# How a minibinder sits on Bgt-20924-3, one substitution at a time

The target is Bgt-20924-3, a protein from the wheat powdery mildew fungus, *Blumeria graminis* f. sp. *tritici*. Every structure and every ranking below is a computed estimate of interface quality, and no experiment stands behind any of them.

Target sequence: MSSTQLVDNNIKSAILQLVPEELYHIIEALPTAFQMWNAIAAYYQPNSEVYVNGLIKEFWSLNFESGADVDECATELTKLQSKIASLDPSKRPSDLSKRNCLLDHFETECNGFHNGAVSFMKLNSHVSFFEAVNLIRDSQRNYLKYNQKAVANFANSRKDMTMKICSFCGRNNHTHETCFE

Starting binder sequence: MDEIEDYFIRESENGEVLGLRFGNRVRYIFRTPEGVRVVDGINNPPLIEAYEEAKREEIDFEEFVERVLRLAS

Co-folded model of the target and the binder:
């Protein structure tokens, strides 16, 4: 027996020890441990379309604190995009969708110096996600520079902010209605 | 290409885990008092780091389970 086959058999045995006997009829005849794992994953996440659709809703409802680091926000969106793609490539959020989600979160900063900037950028598919990250970073810096009084008032207001829980996604600092903008 | 490169099994009085590693992907099956949980992590460096720590027994079992389930949520 090859070392690859021996490892596979050990994993199959371990899987059978871990799962309830009710699952044995589904998995015990499968040729590889990899296939057994896939069947178990489908069983415990029995509507992968519902699960993937839940991740898509999370992608669009992902909320960041005001003043958040745009690079960290971009990283979180990219991780979620990649997770969705790994489960169902046909449902991968596009790079334009990811860009637009990021733009919506930083709308105040972007529009503060150029009215309608977010809407204009969303209509212009030539602006890549990476370019949008750079533009948002610059817009955020300029917004803070020209709105030092507003930034101070905002920071004091945030100091007293109570937690808000979105009824749709369960996250704080936004309401259900702002989840989809 | 779906050949498993490495695995580990860990047991405690409160449960059992099978960890699988291949490339940038880790997979976990947990048996806990609350039931069986399945985690599939791809391109998730914290989940891969947790795999190595758990395999080397450098993290407590209950802390490992909590960390992985939090990272997967």
């Amino acid at each position: 027996m090859s070392s690859t086959q021996l490892v596979d058999n050990n994993i199959k045995s371990a899987i059978l020890q871990l799962v309830p006997e009710e699952l044995y009829h589904i998995i015990e005849a499968l040729p590889t441990a990899f296939q057994m794992w896939n069947a178990i994953a489908a069983y415990y996440q029995p509507n992968s379309e519902v699960y993937v659709n839940g991740l898509i809703k999370e992608f669009w409802s992902l909320n960041f604190e005001s003043g958040a680091d745009v690079d960290e926000c971009a990283t979180e969106l990219t991780k979620l995009q990649s997770k969705i793609a790994s489960l169902d490539p046909s449902k991968r959020p596009s790079d334009l969708s990811k860009r637009n989600c990021l733009l919506d979160h930083f709308e105040t900063e972007c529009n503060g110096f150029h009215n309608g900037a977010v809407s204009f950028m969303k209509l212009n598919s030539h602006v890549s996600f990476f370019e949008a990250v750079n533009l948002i970073r610059d817009s955020q810096r300029n917004y803070l520079k020209y709105n030092q009084k507003a930034v101070a008032n905002f920071a004091n207001s945030r100091k007293d902010m109570t937690m808000k829980i979105c009824s749709f996604c369960g996250r704080n600092n936004h309401t259900h209605e702002t989840c989809f903008e | 290409m779906d050949e498993i490169e490495d695995y580990f099994i860990r047991e405690s009085e409160n449960g059992e885990v099978l960890g699988l590693r291949f490339g940038n992907r880790v997979r976990y099956i947990f048996r806990t008092p609350e039931g069986v949980r399945v985690v599939d992590g791809i391109n998730n460096p914290p989940l891969i780091e947790a795999y190595e720590e758990a395999k080397r027994e450098e993290i407590d079992f209950e802390e490992f389970v909590e960390r992985v389930l939090r990272l997967a949520s």

The binder is a 73-residue minibinder that lays a four-stranded sheet and its N-terminal loop against the target. The target surface is mostly greasy: helix residues I11, A14, I15, F34, W37, A41 and Y44, plus L18 at a helix end, with the loop residues V19, P20 and T32 close by.

In the starting model, binder L18 sits at the centre of its sheet and touches target A14, I15 and L18. L20 reaches I11 and W37, while F22 covers F34. Polar residues also take part: binder E3 hydrogen-bonds to target T4, and binder R27 touches F34 and W37 and hydrogen-bonds to N38. Binder E16 lies against target L18, and binder V36 and V38 cover the Y44 side.

## The N-terminal loop and the F34 patch

The first variant carries F to M at position 22, on strand 2. The modelled interface comes out about level with the starting one, so the parent sequence stays as it was. Both side chains rest on target F34, and the likely reason for the tie is that flexible, greasy methionine can replace an aromatic ring there. The hydrogen bond from binder E3 to target T4 disappears from the model, with no clear penalty.

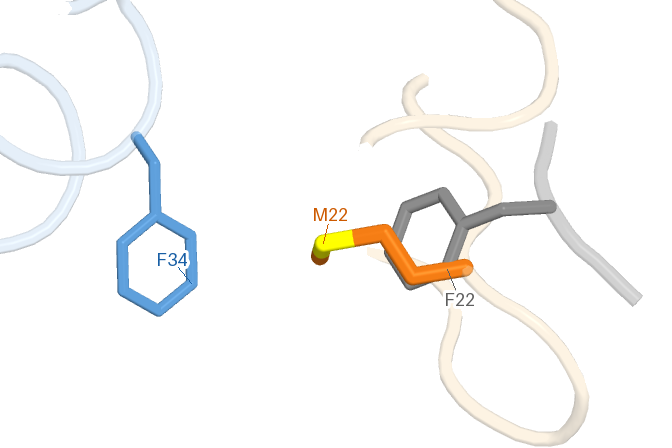
Close-up of F to M at position 22, with the old side chain in gray, the new one in orange and target F34 in blue. Here and below, any dashes link polar atoms that lie close in one sampled model; the text counts only contacts that most of the models share.

The next variant combines E to L at position 3, F to M at position 22 and R to Y at position 27. It is predicted to bind better, and becomes the new parent sequence. L3 gives up the hydrogen bond but touches target T4 and T32. Y27, on strand 3, keeps F34 and W37 and loses the hydrogen bond to N38. Two charged residues have become less polar on a greasy surface, which probably helps, though the three changes can't be credited separately.

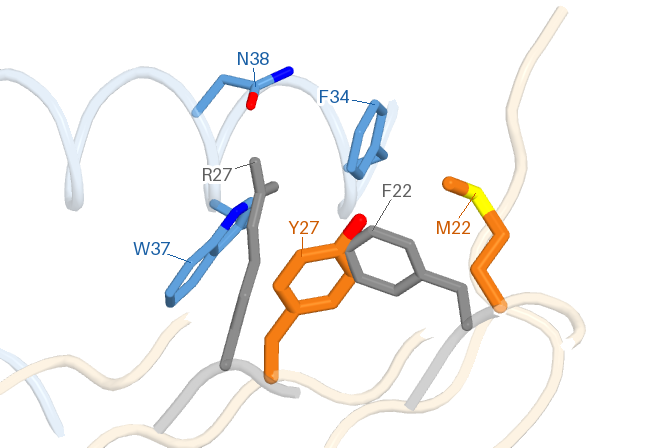
Close-up of R to Y at position 27 and F to M at position 22, with target F34, W37 and N38.

## The middle of the sheet, facing W37

Now take Y to F at position 27 together with I to A at position 29, both on strand 3. This pair underperforms the parent sequence in silico. F27 still covers target F34 and W37, whereas A29 keeps W37 but loses target L18. Alanine's small side chain may simply leave too little greasy contact, but the loss of the tyrosine hydroxyl can't be ruled out as a contributor.

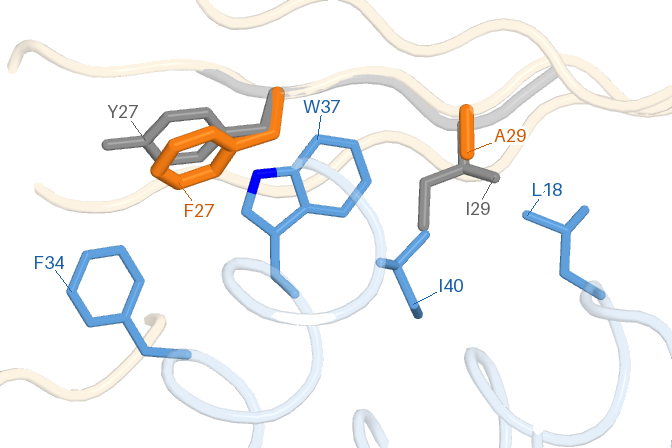
Close-up of I to A at position 29 and Y to F at position 27, with target L18, F34, W37 and I40.

Strand 2 is the site of the following variant, L to R at position 20. The predicted effect is strongly negative, and the parent sequence is kept. L20 makes only light contact with target I11 and W37, yet with arginine the model can't place the binder reliably. A positive charge facing this greasy stretch is a plausible cause.

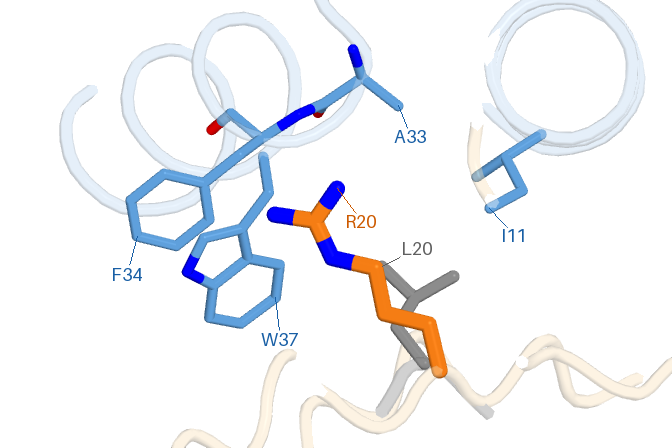
Close-up of L to R at position 20, laid onto the earlier design's pose, with target I11, A33, F34 and W37.

## The edge around L18, P20 and Y44

At the start of strand 2, one variant changes E to T at position 16. The modelled interface improves, and T16 joins the parent sequence. Both residues touch target L18, so the contact itself is not new. The inference is that a small, uncharged side chain suits a leucine neighbour better than a negative charge does. Binder M1 also gains a contact with target T32.

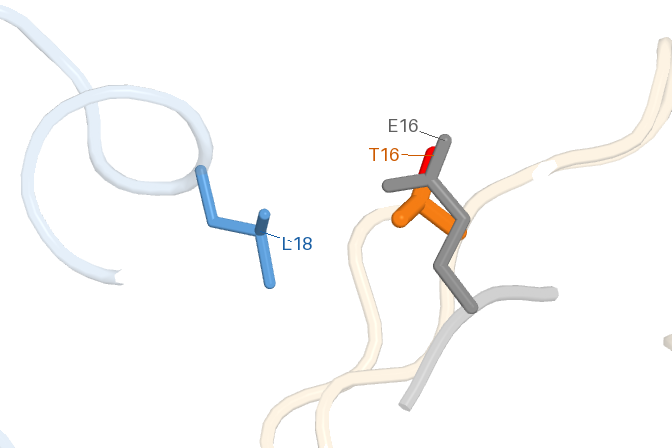
Close-up of E to T at position 16, with target L18.

Across the sheet on strand 4, another variant has V to I at position 36. It is predicted to bind far worse, so valine stays. In the parent sequence V36 rests on target P20 and Y44; with isoleucine, no trustworthy placement comes out. The change adds only one carbon, so tight space is a possible reason, but the contacts don't settle it.

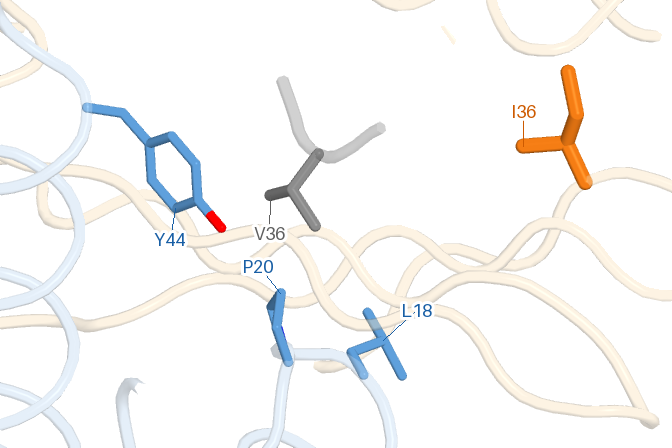
Close-up of V to I at position 36, laid onto the earlier design's pose, with target L18, P20 and Y44.

The variant after that pairs Y to F at position 7, on strand 1, with L to R at position 18, on strand 2. The modelled interface deteriorates sharply, and neither change is kept. Y7 had been touching target V7, N10 and I11, and L18 had been covering A14, I15 and L18. Putting a charge among those three greasy residues is the likelier problem, although the pair doesn't separate it from the change at position 7.

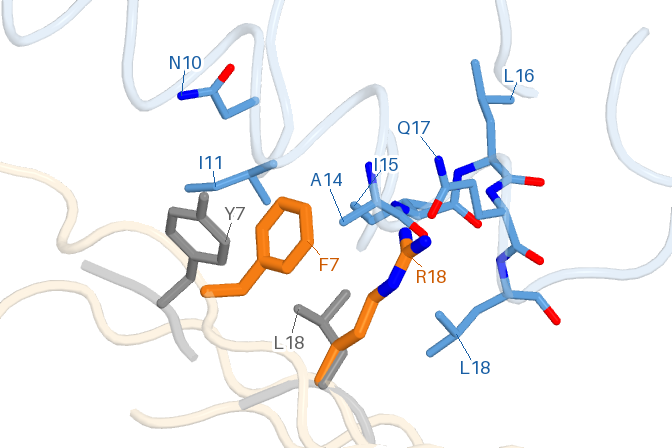
Close-up of L to R at position 18 and Y to F at position 7, laid onto the earlier design's pose, with target N10, I11, A14, I15, L16, Q17 and L18.

## The loop at I11, A33 and F34, and the strands beside it

Back in the N-terminal loop, a variant makes I to L at position 4 and N to D at position 24. It outperforms the parent sequence in silico and replaces it. Leucine touches the same target residues as isoleucine did: I11, A33 and F34. Position 24 has no lasting contact with the target before or after. The contacts therefore don't explain the gain, and it can't be assigned to either change.

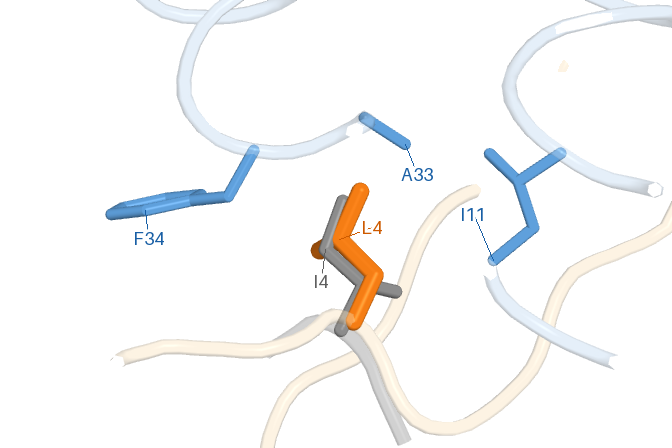
Close-up of I to L at position 4, with target I11, A33 and F34.

Three strand positions change at once in the next variant: L to P at 18, M to R at 22 and I to V at 29. The result is a much poorer predicted interface, and the parent sequence holds. Before the change, L18 covers target A14, I15 and L18, M22 covers F34, and I29 touches L18, W37 and I40. Afterwards the binder has no dependable position. Proline tends to disrupt strands and arginine brings charge to F34, so either could be responsible.

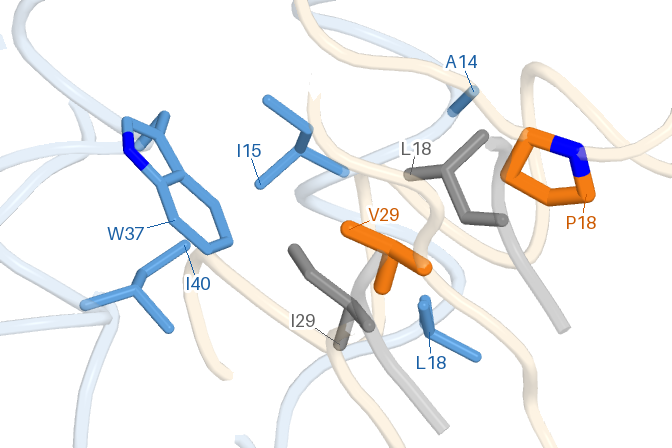
Close-up of L to P at position 18 and I to V at position 29, laid onto the earlier design's pose, with target A14, I15, L18, W37 and I40.

## The pocket under L18 and its neighbours

Another triple variant has L to V at position 18, R to K at position 31 and D to E at position 40. It is predicted to impair binding, and is set aside. V18 keeps target L18 but loses A14 and I15, as might be expected from a shorter side chain. K31 still touches target L18, but the arginine's hydrogen bond to the L18 backbone and its contact with P20 are gone. Position 40 only grazes W37 either way. How the loss divides among the three is unknown.

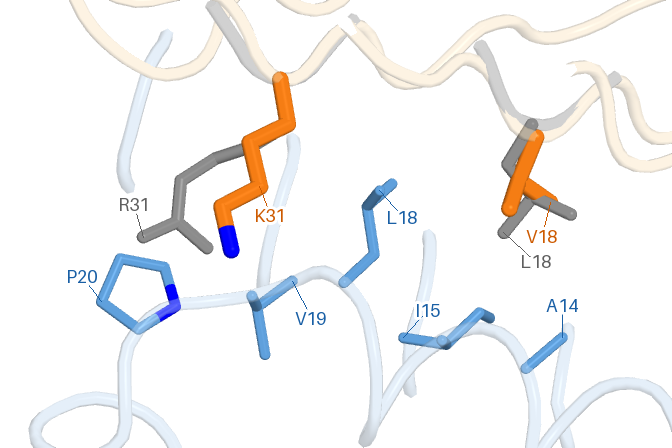
Close-up of L to V at position 18 and R to K at position 31, with target A14, I15, L18, V19 and P20.

With L to N at position 18 as its only substitution, the following variant fares far worse in the predictions. The parent sequence keeps its leucine. Asparagine is about as large as leucine but polar, and the model finds no reliable placement for it against A14, I15 and L18. Polarity is the probable culprit.

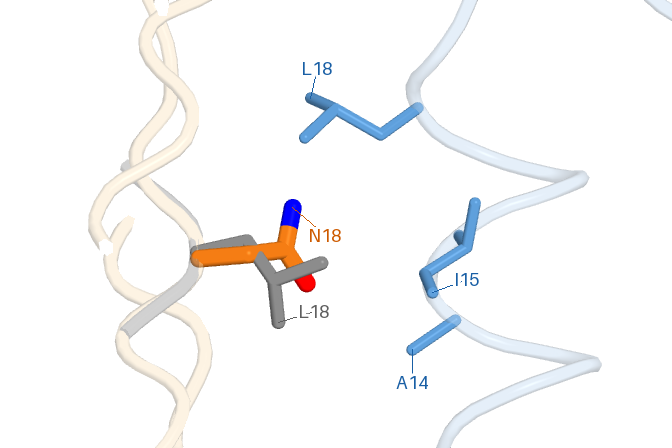
Close-up of L to N at position 18, laid onto the earlier design's pose, with target A14, I15 and L18.

Next come two aromatic substitutions, T to Y at position 16 and V to W at position 36. Together they rank far below the parent sequence, which carries on. Taken one residue at a time, the contacts look richer: Y16 hydrogen-bonds to the backbone of target L18, and W36 adds V19 to P20 and Y44. Elsewhere, however, binder L18 loses A14 and I29 loses target L18. Two bulky rings may push the sheet off its better fit, so local gains can mislead.

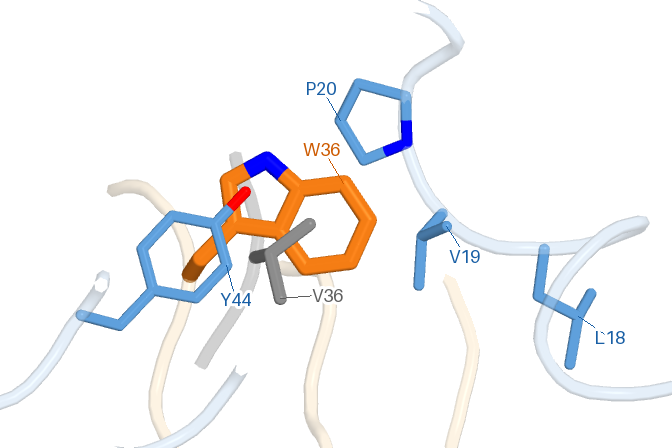
Close-up of V to W at position 36, with target L18, V19, P20 and Y44.

## Leucine or isoleucine on strand 2

A single-change variant tests L to I at position 20. The modelled interface deteriorates, and leucine remains. L20 touches target W37, while I20 touches I11 and I15 instead. The two side chains are equally greasy and differ only in branching, so the lost W37 contact may matter more than the two gained.

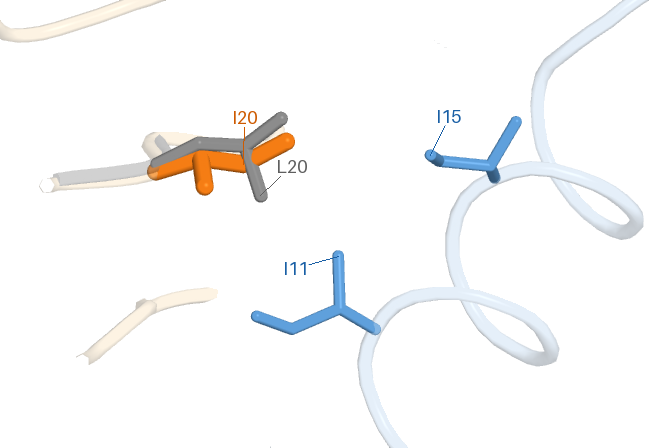
Close-up of L to I at position 20, with the old binder laid onto the new pose and target I11 and I15 drawn.

The same swap two residues earlier, L to I at position 18, is also predicted to bind worse, leaving the parent sequence unchanged. I18 touches the same A14, I15 and L18 as before, and binder L3 and I9 even pick up contacts with D8 and A14. The contact list offers no explanation; a slightly poorer fit from the different branching is only a guess.

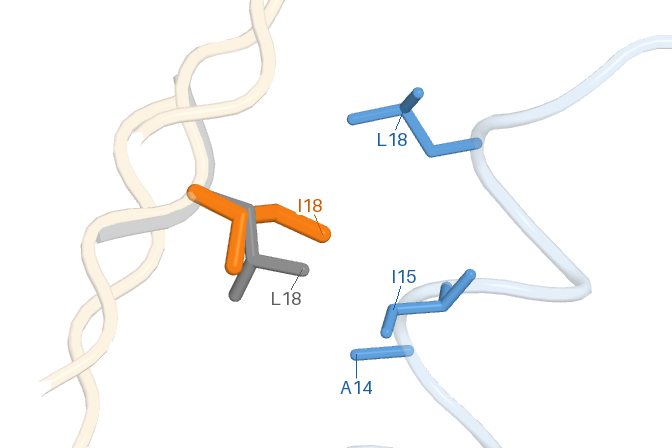
Close-up of L to I at position 18, with the old binder laid onto the new pose and target A14, I15 and L18 drawn.

## The N-terminus and strand 4

One variant rewrites the N-terminal stretch with M to N at position 1, L to V at position 4 and E to R at position 5. The predicted effect is strongly negative, and none of it is retained. N1 loses target T32, and the smaller V4 keeps I11 but loses A33 and F34. R5 gains a hydrogen bond to target T4, where E5 had only grazed V7. Less greasy contact is the likeliest reason, though the three changes remain tangled.

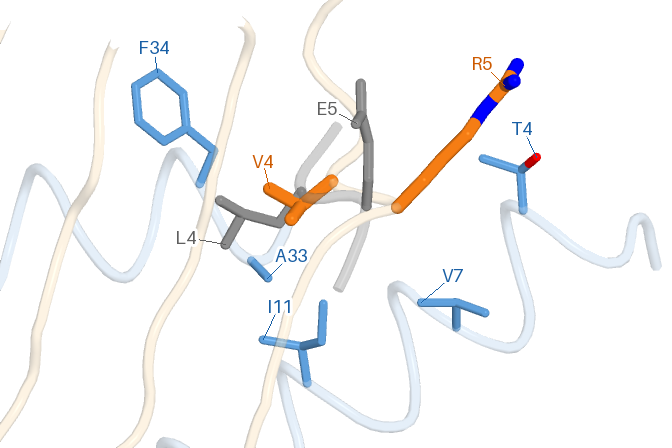
Close-up of L to V at position 4 and E to R at position 5, with target T4, V7, I11, A33 and F34.

Another variant joins L to Y at position 4 with V to K at position 38. It underperforms the parent sequence by a wide margin, and is not adopted. L4 had covered target I11, A33 and F34, and V38 had covered W37, A41 and Y44; the new model is too uncertain to show what replaces them. Lysine's charge against that greasy trio is a reasonable suspect, but tyrosine's bulk could contribute.

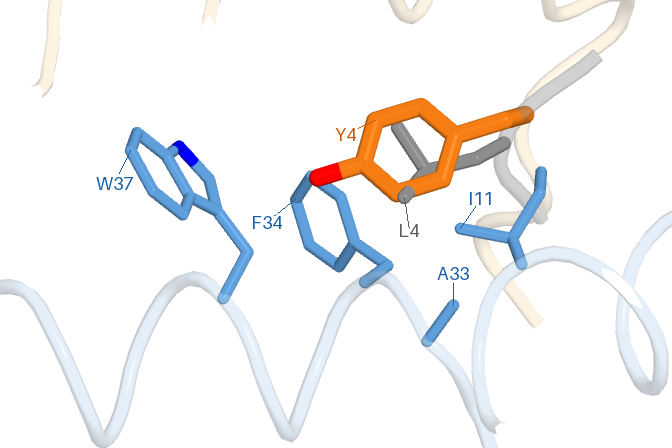
Close-up of L to Y at position 4, with target I11, A33, F34 and W37.

## The best design

The overall best is the parent sequence that has stood since I to L at position 4 and N to D at position 24. It differs from the start at six positions (3, 4, 16, 22, 24 and 27), and its predicted interface is far better than the starting one.

Final binder sequence: MDLLEDYFIRESENGTVLGLRMGDRVYYIFRTPEGVRVVDGINNPPLIEAYEEAKREEIDFEEFVERVLRLAS

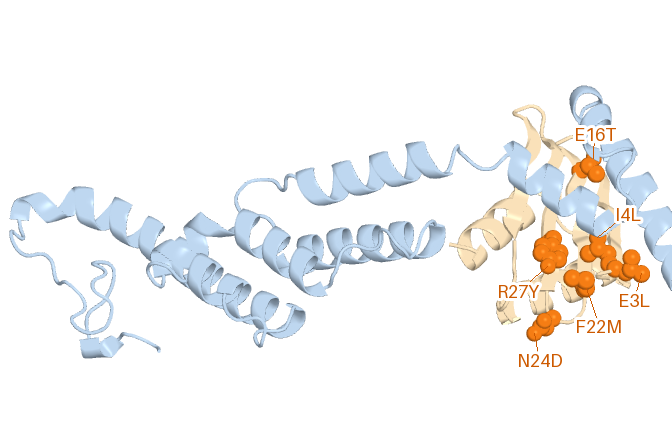
The whole final complex, with the target in pale blue, the binder in pale orange and the side chains that differ from the start as orange spheres.

## What this target wants from a binder

The predictions favor a greasy, closely fitted sheet over a charged one. Position 18 is the clearest case: leucine covers target A14, I15 and L18, and both isoleucine and asparagine rank lower as single changes. Valine, proline and arginine also appear only in poorer combinations. Position 20 likewise favors leucine, with isoleucine worse and arginine far worse.

Position 36 favors valine, since isoleucine alone is strongly disfavored and tryptophan fails alongside another change. At position 16, threonine is preferred to glutamate beside target L18. Position 22 tolerates phenylalanine or methionine against F34.

Other preferences are less certain because the edits came together. Leucine at 3 and 4, tyrosine at 27, isoleucine at 29 and valine at 38 all belong to the best model, as does R31, whose hydrogen bond to the L18 backbone shows that a charged residue can still have a place at the edge. What the predictions advise against is charge or polarity in the central leucine positions, and added bulk at position 36. They also warn against judging a substitution by its own new contacts alone.